The target was peptidyl-tRNA hydrolase from the OSLEUM clade.

Target sequence: MLRRPLLIASLGNPPPQYRNTLHSAGHTLLSSLQQTLSLPPFAKSRPHGNGLLSSGDDMTLWQSPTLMNVSGPALATAWKAFLRDLPNEDRSRAKLVVVHDELESPLGRIKARTGGSARGHNGLKSCVGSFGGMAFTRIGVGIGRPESRESRDVANYVLRKMSVVEMQKVREGVEEVVDILRKMQE

Starting binder: DDEIVEKKIEMYKDEDGNTIVLFIARYKGDEEFSDRPDIYLTPPDQKGFSPAFLLALRVFLERK

Co-folded model of the target and the binder:
């Protein structure tokens, strides 16, 4: 009851076509987070915008079920349902954390921030549209970037499936994510 | 600035025959189109575009 309730949501494109792509690294990180926190297996939840939900006493995890640029409405639905499930006294303390891939950071680097522009991530832009702003913490998981700035080259890069080694680097960021989340709860 | 002043859509086939569609925006104050497109993949054995893709396209075209 004294711990801050957290909803931790990942953005990405859905499987099977986009499974393990760099652009869906947020989903990869959240799956590892679920296992690290020993939370229940993800299951589809209609009240939570048809996203995949894993609820625990400490934290609730949610994975977007939609294509990246339409993630906002589903997340907004999930957020409202999450708040309604809380005791009234906890609702004002609750926080949303949005996990997404980050081209500006090396593979596996974790960076948390609040506010700022969503310009660099179309999933975050969708969220801003649905929430009327950036009133959530963002956790970026670095995926690196190609040297080229051409849109086709960037697209080919982020659609690439991660190797086993690359996926492991993303999963290794989970311990730092847990530390960040626990500090947000104190 | 997060306001979109110009949009384009590009389409190509990758090495596996997938159709890749890019939705690309240029933001107010920028001289060039963003290097962060919305990116969609349609497998070669899929007939037409999925309802999910068509929703994403509509959302992009209405985005300001």

All structures and binding effects below came from computation rather than measurement.

## Design 1: D35->N

D35->N scored level with the starting binder and was not kept. In its binder loop, D35 had formed salt bridges with the target's R145 and R149. The neutral asparagine, similar in size, only grazed the target's R149, S151 and V154, which suggested that the charge was dispensable.

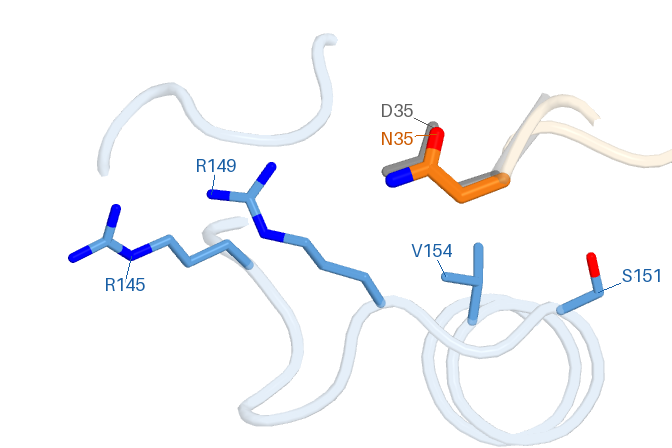
D35->N near target R145, R149, S151 and V154, with the old side chain gray, the new one orange and target residues blue. Only one of the repeated predictions is pictured each time, with dashes for its possible hydrogen bonds; the text follows the consensus of the predictions, so the two can differ.

## Design 2: Y12->L

Y12->L was expected to reduce affinity and was dropped. From the binder's first strand, Y12 had rested against target R152 and hydrogen-bonded to target N156. Leucine still reached R152 but had no polar group for N156, a plausible reason for the decline.

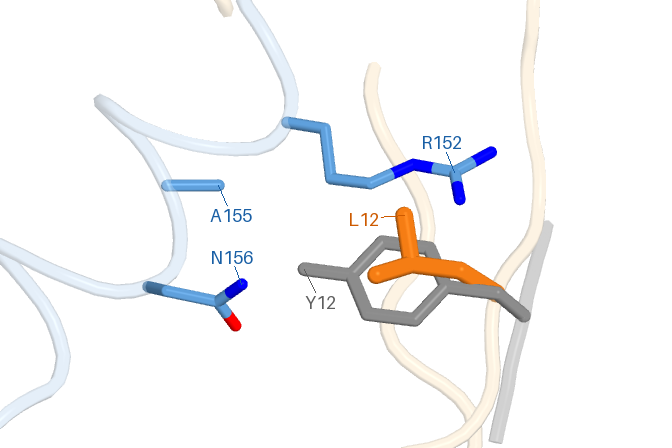
Y12->L beside target R152, A155 and N156.

## Design 3: R36->N

With R36->N, the score was essentially unchanged, and arginine stayed. This binder loop residue gave up contact with target L103 and a salt bridge to target E104, but no longer held a positive charge near target R145. Asparagine preserved the hydrogen bonds to the target's G120 backbone and N122, which may have mattered more than the charge.

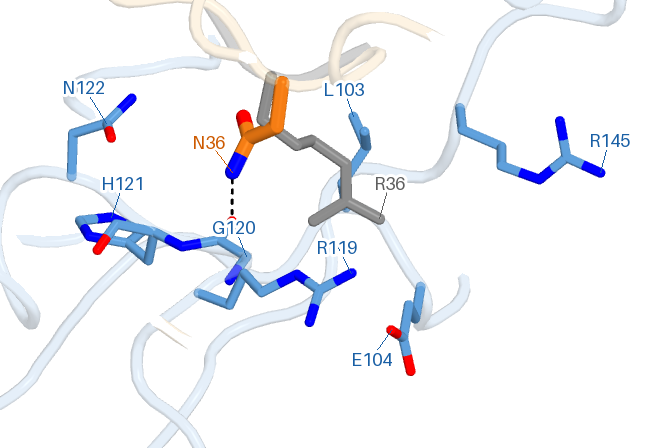
R36->N among target L103, E104, G120, N122 and R145.

## Design 4: Y12->I

Y12->I scored below the running best, still the starting binder, and was discarded. Like leucine, isoleucine touched target R152 but could not hydrogen-bond to target N156. A purely hydrophobic side chain seemed to do only part of tyrosine's job.

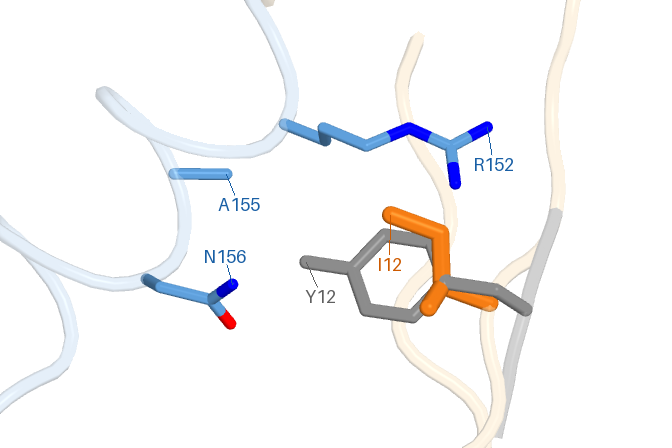
Y12->I with target R152, A155 and N156.

## Design 5: D35->E

The mutation D35->E was expected to reduce affinity, so it was set aside. Glutamate retained the salt bridges to target R145 and R149, but binder R36 and P37 lost their backbone hydrogen bonds to target N122. The extra methylene may have displaced the loop.

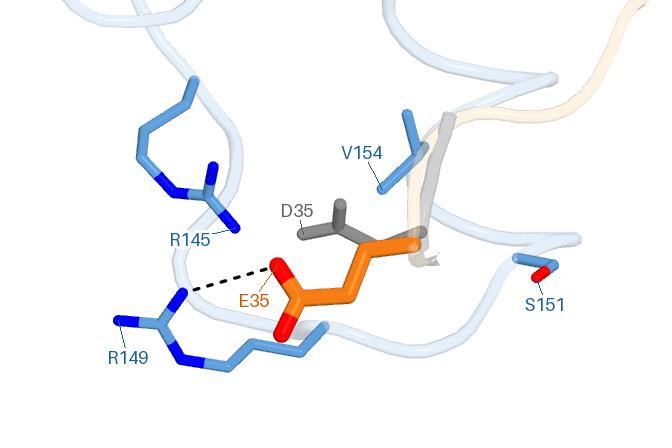
D35->E facing target R145, R149, S151 and V154.

## Design 6: L22->I

L22->I scored above the starting binder and became the running best. On the binder's second strand, leucine had lain against the target helix at S151, R152 and A155. Isoleucine lost A155, while binder Y12 settled against target N156 and binder P37 against target V154. Branching at the beta carbon suits strands and may have helped these neighbors seat.

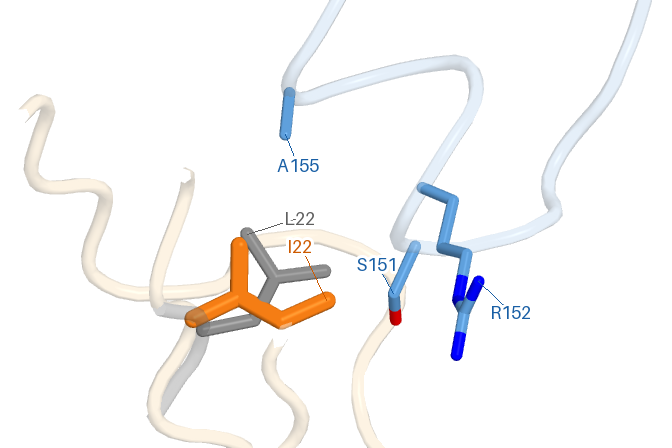
L22->I against target S151, R152 and A155.

## Design 7: G48->E

G48->E left predicted affinity about where it was and was not adopted here. Neither glycine nor glutamate at this binder loop position made lasting contact with the target, consistent with the flat result.

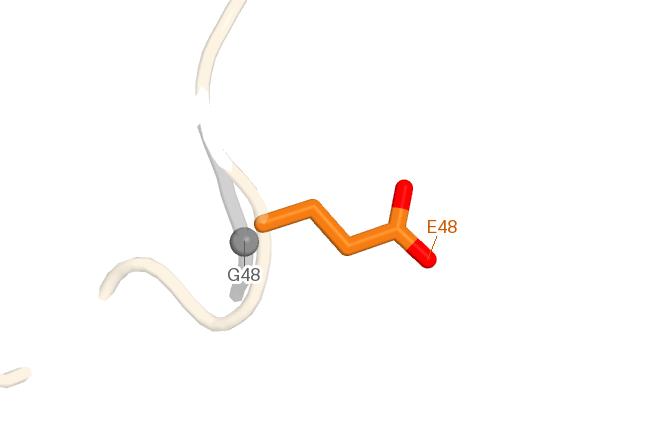
G48->E, with no target residue near enough to draw.

## Design 8: I39->S

I39->S was expected to enhance affinity and joined L22->I in the running best. On the binder's third strand, isoleucine had touched target A155, V158 and L159; serine reached only A155 and L159. Binder Y12 gained a hydrogen bond to the backbone of target R152, and binder A56 met target L67, although binder L41 lost its side-chain contact with target Y18. The smaller residue perhaps let the binder settle more favorably.

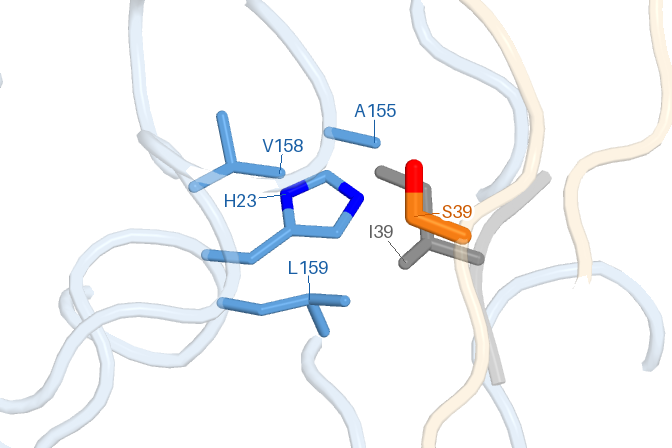
I39->S near target H23, A155, V158 and L159.

## Design 9: Y40->F/G48->E

Together, Y40->F/G48->E scored above the running best, and both were carried forward. Phenylalanine, on the binder's third strand, kept tyrosine's contact with target L67 but lacked its hydrogen bond to target N69. Binder E48 again stayed clear of the target. Since G48->E alone had been neutral on an earlier binder, Y40->F was the likelier contributor, though the contacts did not explain the gain.

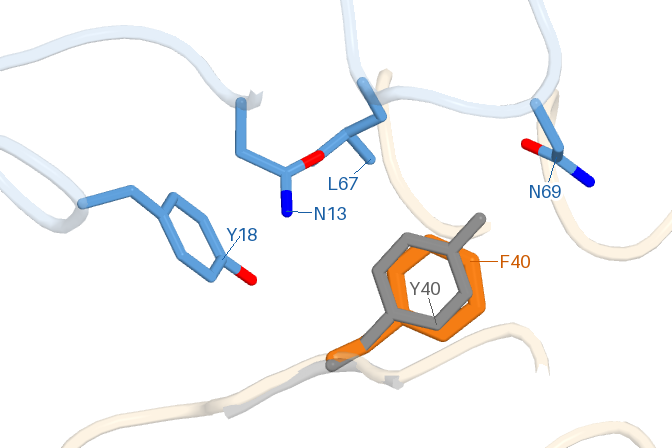
Y40->F beside target N13, Y18, L67 and N69.

## Design 10: D30->W/R36->D

D30->W/R36->D scored far below the running best and was rejected. Tryptophan in the binder loop lost D30's salt bridge to target R119 and found no replacement. Aspartate at binder position 36 only brushed target G120 and N122, losing arginine's hydrogen bonds to them and its salt bridge to target E104. Binder D2 and E10 also lost salt bridges, to target R119 and R152 respectively. Either mutation could have driven the decline.

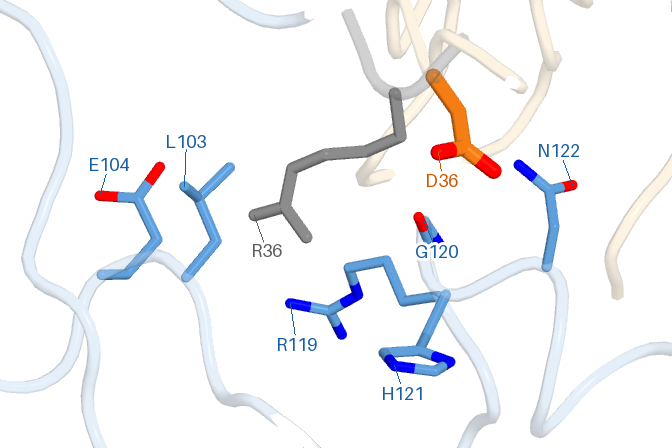
R36->D near target L103, E104, R119, G120 and N122.

## Design 11: R36->Y/D38->L

A large reduction in affinity was expected from R36->Y/D38->L, and neither was kept. The binder shifted on the target. Its Y36 left arginine's site around target L103, E104 and G120 and only skimmed target Y18. On the third strand, D38 had hydrogen-bonded to target N122, which leucine's side chain could not do. Changing both polar residues probably unmoored this stretch.

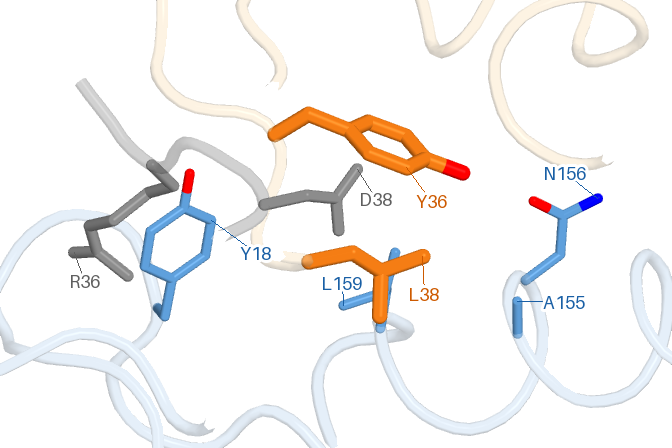
R36->Y/D38->L near target Y18, A155, N156 and L159, with the old binder overlaid on the new pose.

## Design 12: P37->Y

P37->Y fell far below the running best in score and was abandoned. Tyrosine maintained proline's contacts with target S151 and V154 and added a hydrogen bond to the backbone of target R149. However, binder D2 and E10 lost their salt bridges, and binder Y12 fitted less closely against target N156. Replacing a compact, rigid loop residue with a bulky one may have disturbed the wider interface.

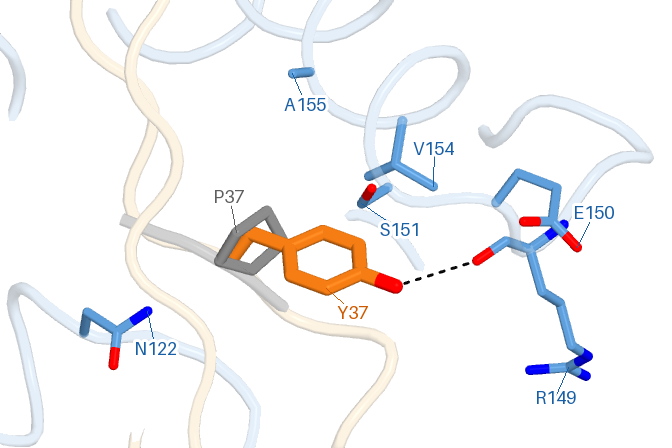
P37->Y among target R149, S151, V154 and A155.

## Design 13: R36->Y

On its own, R36->Y was expected to reduce affinity and was not retained. Tyrosine stayed against target L103 and G120 and kept the backbone hydrogen bond to target N122, but lost the E104 salt bridge and the hydrogen bond to G120's backbone. Asparagine had kept that G120 bond and been tolerated, hinting at its importance. The steeper fall in design 11 suggested that D38->L had added a cost.

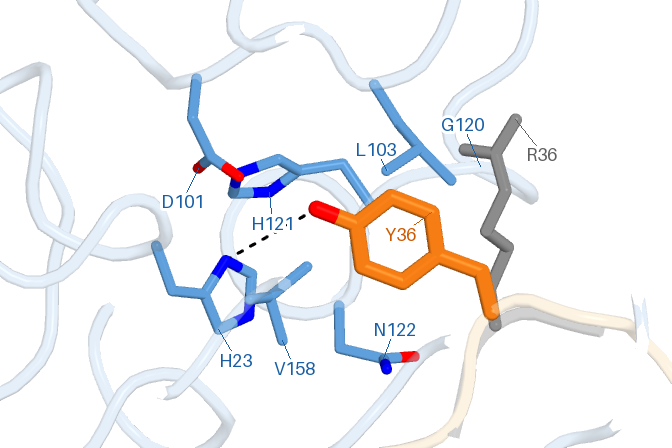
R36->Y surrounded by target L103, G120, H121 and N122.

## Design 14: D35->Q

D35->Q scored below the running best, so aspartate remained. Glutamine replaced the salt bridge to target R149 with a hydrogen bond. With asparagine tolerated and glutamate also disfavored, length appeared to matter more than charge at this binder position.

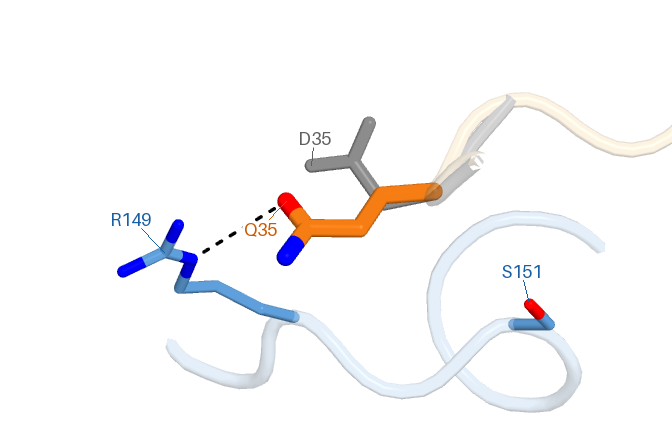
D35->Q next to target R149 and S151.

## Design 15: I4->D/A52->E

I4->D/A52->E was expected to reduce affinity sharply and was discarded. Binder loop position 4 had no sustained target contact before or after. In the binder's helix, A52 had sat against target L67, which glutamate scarcely reached. Binder D1 and D2 also lost their bonds to target R119. A charge beside leucine, or a disturbed N-terminus, might have been responsible; the mutations were not tested separately.

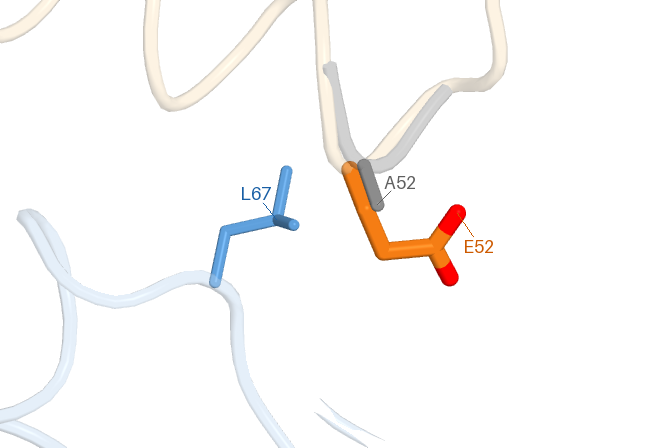
A52->E beside target L67.

## The overall best

Design 9, carrying L22->I/I39->S/Y40->F/G48->E, finished as the best. It scored far above the starting binder, with a confidently predicted interface.

Final binder: DDEIVEKKIEMYKDEDGNTIVIFIARYKGDEEFSDRPDSFLTPPDQKEFSPAFLLALRVFLERK

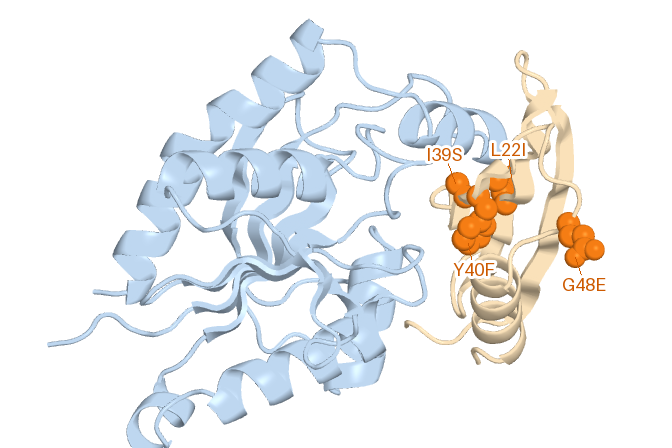
The final complex, with the target pale blue, the binder pale orange and side chains changed from the start as orange spheres.

## What the target wants

Along the target helix spanning S151 to L159, the predictions favored binder Y12, able both to lie against R152 and to hydrogen-bond to N156, with isoleucine at 22 and a small serine at 39. Near target L67, the favored binder placed phenylalanine at 40 and alanine at 52.

In the binder's loop and adjoining strand, the predictions favored a short aspartate or asparagine at 35, arginine or asparagine at 36 to bond with the target's G120 backbone, proline at 37, and D38 to bond with target N122. Binder D2 and D30 paired with target R119, and binder E10 with target R152, though none was tested alone.

The predictions argued against aliphatic replacements at binder position 12, longer side chains at 35, and tyrosine at 36 or 37. Tryptophan at 30, aspartate at 4 or 36, leucine at 38 and glutamate at 52 appeared only in strongly disfavored pairs, so their individual costs remained uncertain.